Student: The target is a DUF2190 family protein from Deinococcus, possibly just one domain of it: MSTIKPTGSHAGPSARDLTPYQWRAAKLTGSASSNDSAEVENDQEIDVAGAGDTVIGIIFYPGDRKGARTTLHTQGRLKIKGGEALKAGDKLKAGADGVGMKAAAGEKAFGIVLEAGPVGAIVPFEFDHSTA

The starting minibinder is: QYYHDYSEREARRRLRRLLPRARRRGLPPASLRIYRRAARDDDDGDLTVDEINELVWHLEDILA

Predicted starting complex, target first:
């Protein structure tokens, strides 16, 4: 099966059923297969990011079981579900279940909100790691 | 890039035409919801035309 990817996209195996998590922050689990004999380059599994995790992108197409392909958007102007009301200029961190939360001063952030939205809204942001 | 270059209207229509096949194939309800929402002809959605075309590609890939 040929896979065609847009610029700023990453596809990889899901850590679990990710279908509830479209528009959520994602991480790589860091789990290597216990099958170290295949160790040259294994795709790391994708899971929902939470507090303190390094966000690598946003879940666009969620896989429906462990190992199924999930596609992340990873570059440029992305979208995220807000876990609180957000305003343009807010720096983003991941919250529970991969929602976007306002990063406090001094916290690491993965993006900057471009347009305001109420809690639960899917808001556009620029993907760019920084310290708030 | 090999995604379709459908207009928004055409891409949403393509999704609507593919949905019965997706249902028959037994895709999970949560996956079908993603495609159904993108297929709707309503303006409160936040999807761009490129994102809708990306979903067409994914659904066609699954149904291939």
């Amino acid at each position: 099966m040929s896979t065609i990817k847009p610029t700023g996209s990453h596809a990889g195996p899901s850590a679990r059923d990710l279908t509830p998590y479209q528009w959520r922050a994602a991480k790589l689990t860091g789990s290597a297969s216990s099958n170290d004999s295949a160790e040259v380059e294994n795709d790391q599994e994708i899971d929902v990011a939470g507090a303190g995790d390094t966000v690598i992108g946003i879940i666009f197409y969620p896989g429906d079981r462990k190992g199924a392909r999930t596609t992340l958007h990873t570059q440029g102007r992305l979208k995220i579900k807000g876990g609180e009301a957000l305003k343009a200029g807010d720096k983003l961190k991941a919250g529970a279940d991969g929602v976007g939360m306002k990063a406090a001063a001094g916290e690491k952030a993965f993006g900057i909100v471009l347009e305001a939205g109420p809690v639960g809204a899917i808001v556009p942001f620029e993907f760019d790691h920084s310290t708030a | 890039q090999y995604y379709h270059d459908y207009s928004e209207r055409e891409a949403r229509r393509r999704l609507r035409r593919l949905l019965p096949r997706a249902r028959r194939r037994g895709l999970p309800p949560a996956s079908l919801r993603i495609y159904r929402r993108a297929a709707r002809d309503d303006d409160d959605g936040d999807l761009t035309v490129d994102e809708i075309n990306e979903l067409v590609w994914h659904l066609e890939d699954i149904l291939a």

How does it sit?

Tutor: All structures and binding effects here are calculated, with nothing measured. The binder's third helix lies across target strands, with E51, E54 and L55 against target F60, H58 against Y61, and salt bridges from E51 to target K79 and D61 to target R69. Its second helix meets target T19, Q22, Y61 and P62. From the binder's loops, P28 touches target D64 and L47 touches target W23.

Student: What does I62W, in the third helix, do?

Tutor: It is predicted to strengthen binding. Isoleucine rests against target Y61, whereas tryptophan finds no lasting partner on the target, so the contacts leave the gain unexplained. This variant becomes the template, the design that further replacements build on.

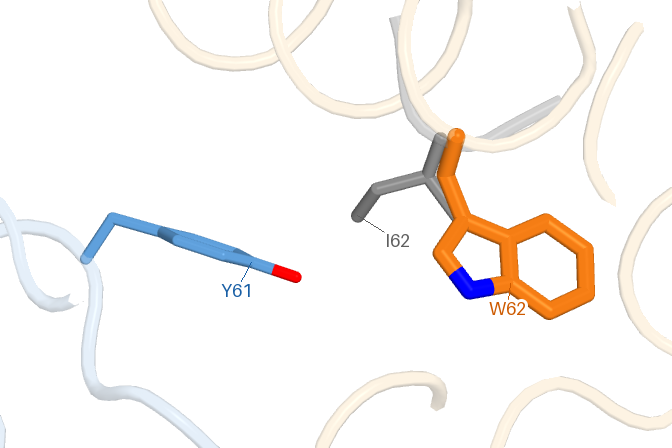
I62W beside target Y61, with the old side chain gray, the new one orange and the target's residues blue. In every panel, a dashed line is a polar contact in that particular model; a bond that most other predictions lack is treated as absent in the text.

Student: And A30F, in the second helix?

Tutor: That variant is expected to be a much weaker binder. Phenylalanine keeps alanine's contact with target T19 and adds P20, while binder E51 gains target H73. Despite the added contacts, a bulky ring may fit poorly beside this target loop.

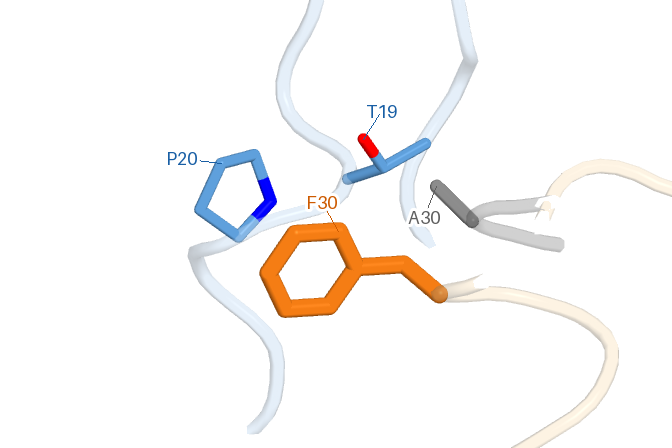
A30F with target T19 and P20.

Student: How about H58K?

Tutor: It is computed to be strongly unfavorable. Like histidine, lysine lies against target Y61 and T71, and it adds a hydrogen bond to T71. But binder W57 and D61 both lose target R69, perhaps because the new positive charge repels that arginine.

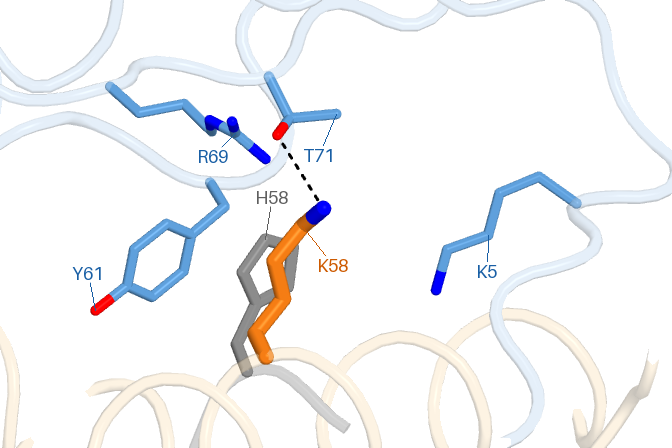
H58K with target K5, Y61, R69 and T71.

Student: What happens with Y35W?

Tutor: Binding is predicted to weaken sharply. Tryptophan still touches target Y61 but lacks tyrosine's hydrogen bond to it, and binder D50 gains a salt bridge with target K5. The larger double ring may simply be the wrong shape here.

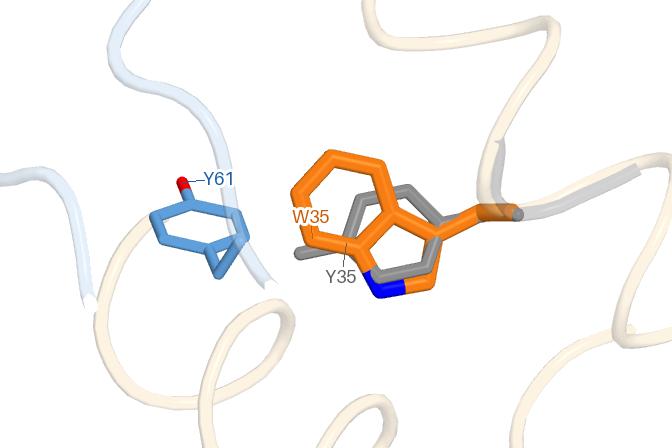
Y35W with target Y61.

Student: What about D50Y together with E51L?

Tutor: The pair is far less likely to bind, by the model. In the template, D50 only grazes target K5, while E51 lies on F60 and pairs with K79. The variant has no reliable placement. Leucine cannot form that salt bridge, a plausible cost, but the two replacements are not separated.

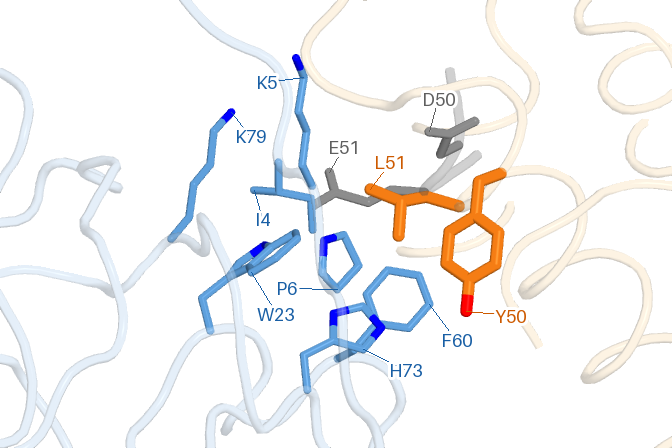
D50Y and E51L with target I4, K5, P6, W23, F60, H73 and K79.

Student: And P28M, in the loop before the second helix?

Tutor: A much weaker binder is expected. Proline sits against target D64, and with methionine the docking becomes uncertain. A long, oily side chain may be unwelcome beside that acid.

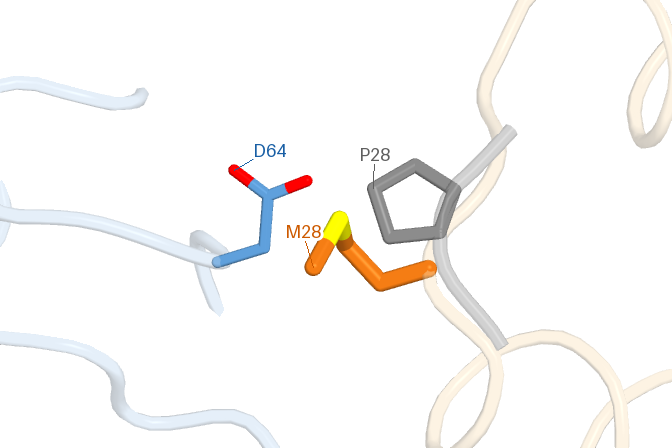
P28M, laid onto the earlier design's pose, with target D64.

Student: How does A30G with E51W fare?

Tutor: The combination is computed to be very unfavorable. Alanine touches target T19 and glutamate meets F60 and K79, but the new residues cannot be placed with confidence. Glycine can loosen a helix and tryptophan cannot supply the salt bridge, so either could be responsible.

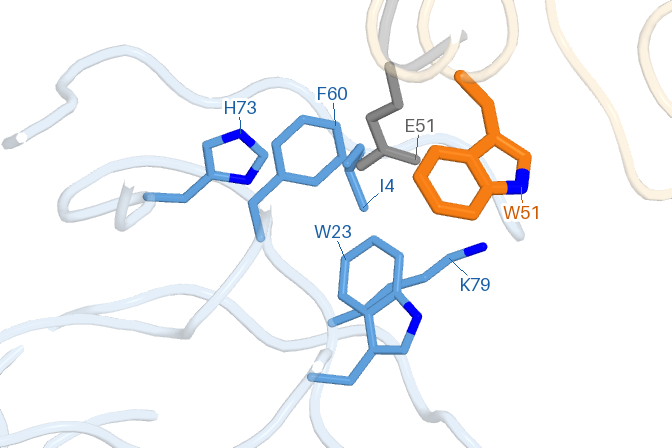
E51W with target I4, W23, F60, H73 and K79.

Student: What does S31D do in the second helix?

Tutor: It is predicted to weaken binding greatly. Serine only brushes target T19, Y61 and D64. Aspartate makes a hydrogen bond to Y61 but brings a negative charge close to D64, and that repulsion probably outweighs the new bond.

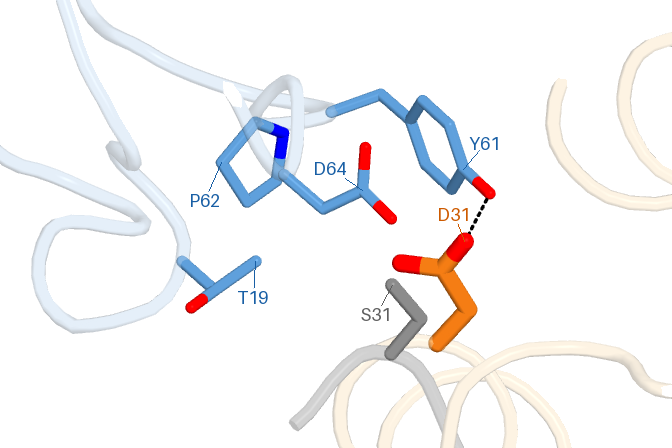
S31D with target T19, Y61, P62 and D64.

Student: And D50Y with H58L?

Tutor: Predicted binding is about unchanged, and the template stays. Tyrosine settles against target K5, while leucine keeps Y61 and trades T71 for F60. Binder I34 gains target Y61, but Y35 loses its hydrogen bond and W57 loses target R69. Gains and losses may cancel. Since D50Y is tolerated here, E51L looks the likelier cause of the earlier pair's drop.

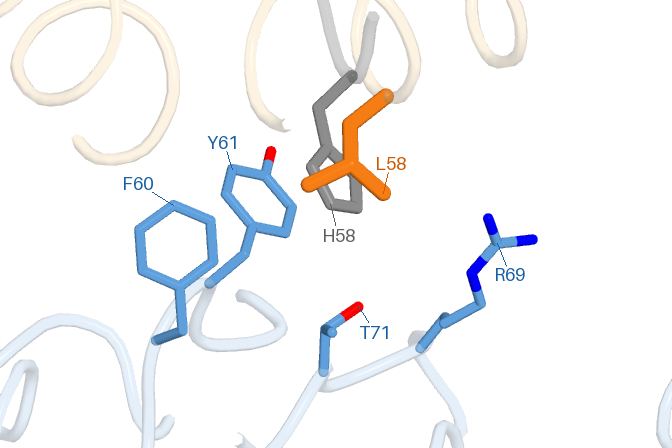
H58L with target F60, Y61, R69 and T71.

Student: What about H58F with D61N?

Tutor: By the model, this variant is much less likely to bind. Phenylalanine keeps target Y61 and T71 and adds F60. Neutral asparagine gives up the salt bridge to target R69, and binder W57 loses that arginine too. Releasing R69 may be costly, though this pair alone cannot divide the blame.

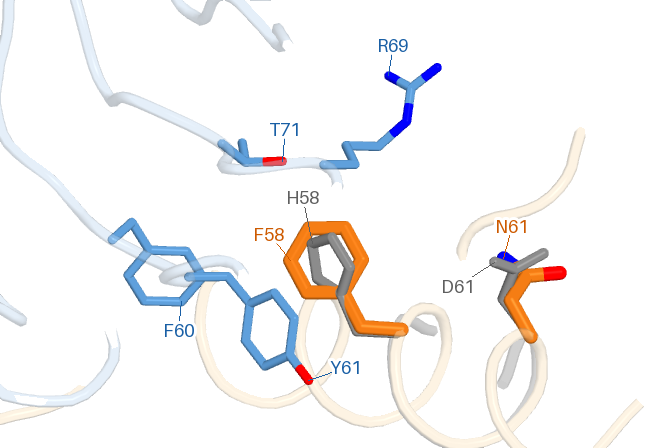
H58F and D61N with target F60, Y61, R69 and T71.

Student: And Y35R with E51A?

Tutor: Together they are computed to be highly unfavorable. They remove the ring against target Y61 and the acid that meets F60 and K79, and no dependable arrangement emerges. All three variants replacing E51 share that result, although each carries a second replacement.

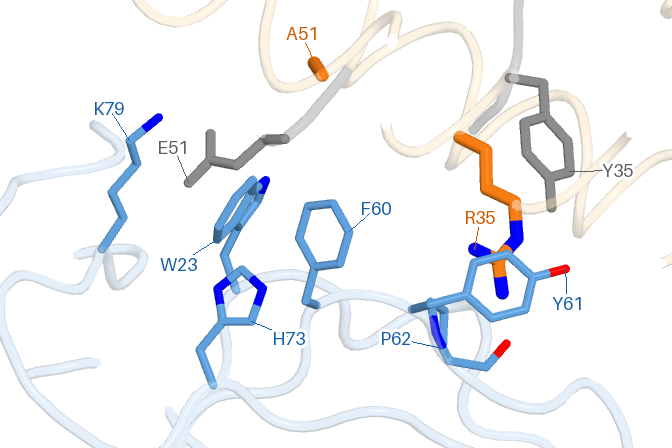
Y35R and E51A, laid onto the earlier design's pose, with target W23, F60, Y61, P62, H73 and K79.

Student: How does A30E compare with the template?

Tutor: It is expected to be a weaker binder, though less severely so than A30F. Glutamate touches target T19 just as alanine does, so the contacts reveal no cause. Both results would fit a spot with little room.

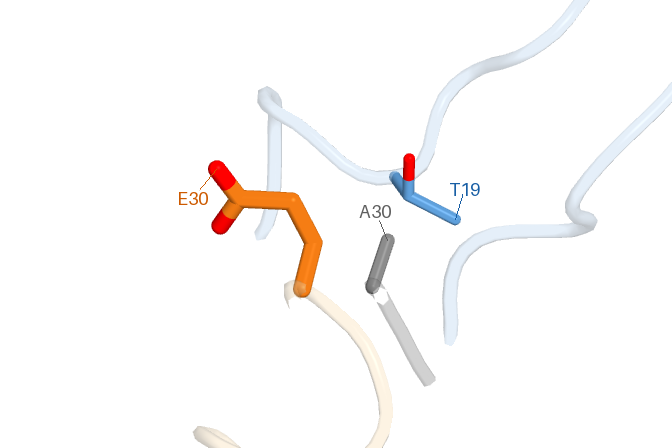
A30E with target T19.

Student: What about H58F alone?

Tutor: It is predicted to weaken binding. The ring adds target F60 to histidine's Y61 and T71, but binder W57 loses target R69, as with every replacement at 58. Histidine may best suit this partly polar patch. The drop is smaller than with D61N included, which suggests that the D61 salt bridge matters.

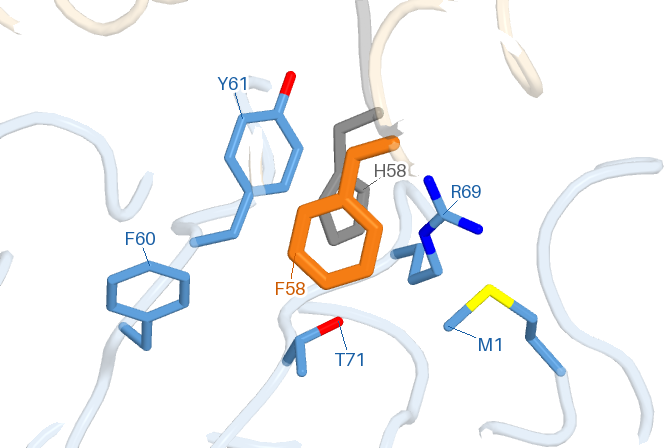
H58F with target M1, F60, Y61, R69 and T71.

Student: And P28S with I34L?

Tutor: This pair is more likely to bind, by the model. Serine keeps proline's contact with target D64 and adds a hydrogen bond, while leucine keeps target P62 and also reaches Y61. Binder S31 now bonds to D64 too, and E51 gains target W23. Hydroxyls beside an acid and leucine beside two rings both make chemical sense, so neither replacement gets sole credit. Both enter the template.

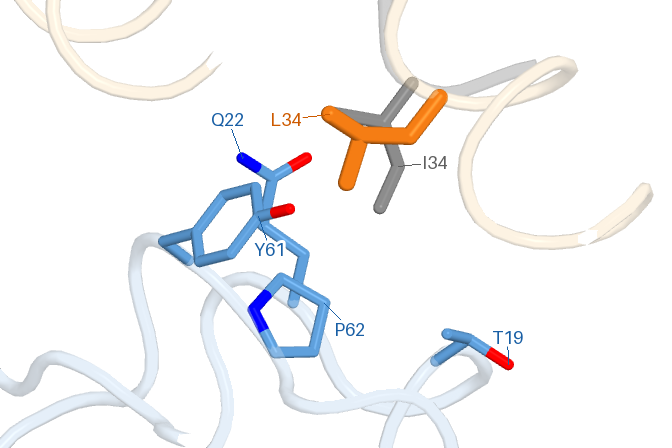
I34L with target T19, Q22, Y61 and P62.

Student: What does S28G with Y35F do?

Tutor: It is computed to be roughly neutral, so the template is kept. Glycine loses target D64, and binder S31 loses its bond there. Phenylalanine stays against target Y61 without tyrosine's hydrogen bond. Those bonds appear dispensable in this combination, suggesting that Y35W suffers more from its bulk than from the missing hydroxyl.

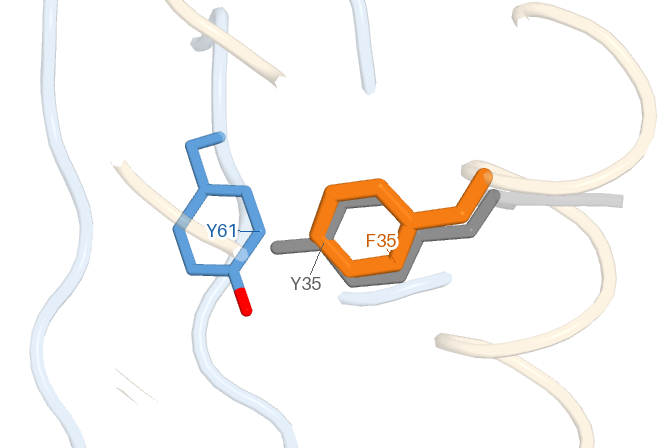
Y35F with target Y61.

Student: And E54N, in the third helix?

Tutor: The prediction is for far weaker binding. Glutamate lies against target F60 and H73 and makes a hydrogen bond to H73. Asparagine retains only F60, and binder E51 loses target W23. The shorter, neutral side chain probably cannot reach the histidine.

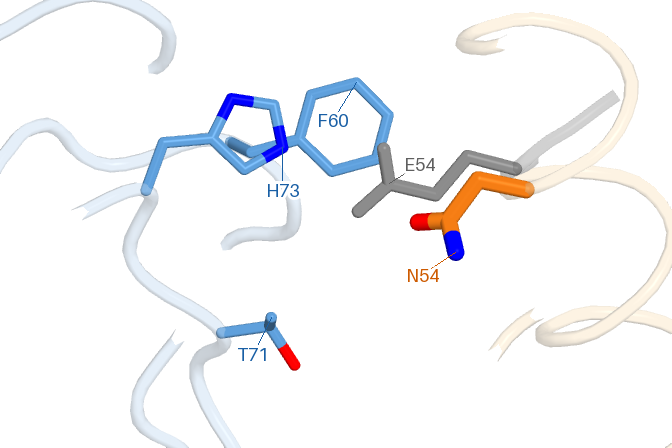
E54N with target F60, T71 and H73.

Student: What about E54T?

Tutor: It too is expected to be a much weaker binder. Threonine keeps F60 but loses H73, and E51 again leaves W23. Both replacements remove length and charge, and both suit helices less well than glutamate, so any of these could contribute.

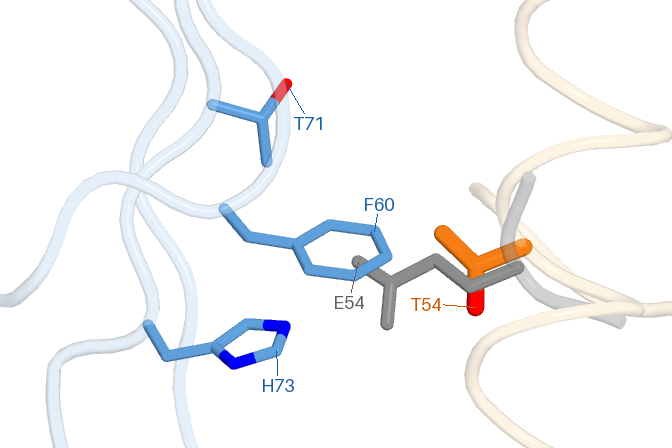
E54T with target F60, T71 and H73.

Student: Which design comes out best overall?

Tutor: The template carrying P28S, I34L and I62W, which has a confidently modelled interface and is predicted to bind much more strongly than the start: QYYHDYSEREARRRLRRLLPRARRRGLSPASLRLYRRAARDDDDGDLTVDEINELVWHLEDWLA

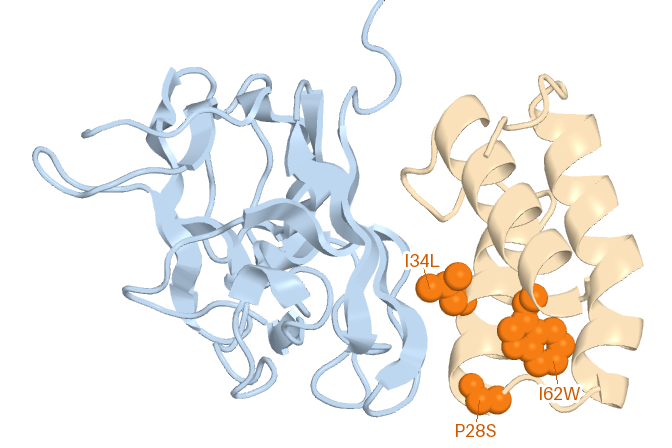
The whole final complex, with the target pale blue, the binder pale orange and side chains that differ from the start as orange spheres.

Student: So what does this target want from a binder?

Tutor: The predictions favor covering its aromatic patch and pairing with the polar residues around it. Binder L34, a single ring at 35 and H58 meet target Y61, while L47 and L55, neither of them varied, cover W23 and F60. Acids are favored at 54 for target H73, at 61 for R69 and, less certainly, at 51 for K79. Small residues suit binder positions 28, 30 and 31, near target T19 and D64, and tryptophan is preferred to isoleucine at 62 without an evident target contact. The predictions disfavor bulk at 28 and 30, tryptophan at 35, an acid at 31 beside target D64, lysine at 58 and short neutral residues at 54.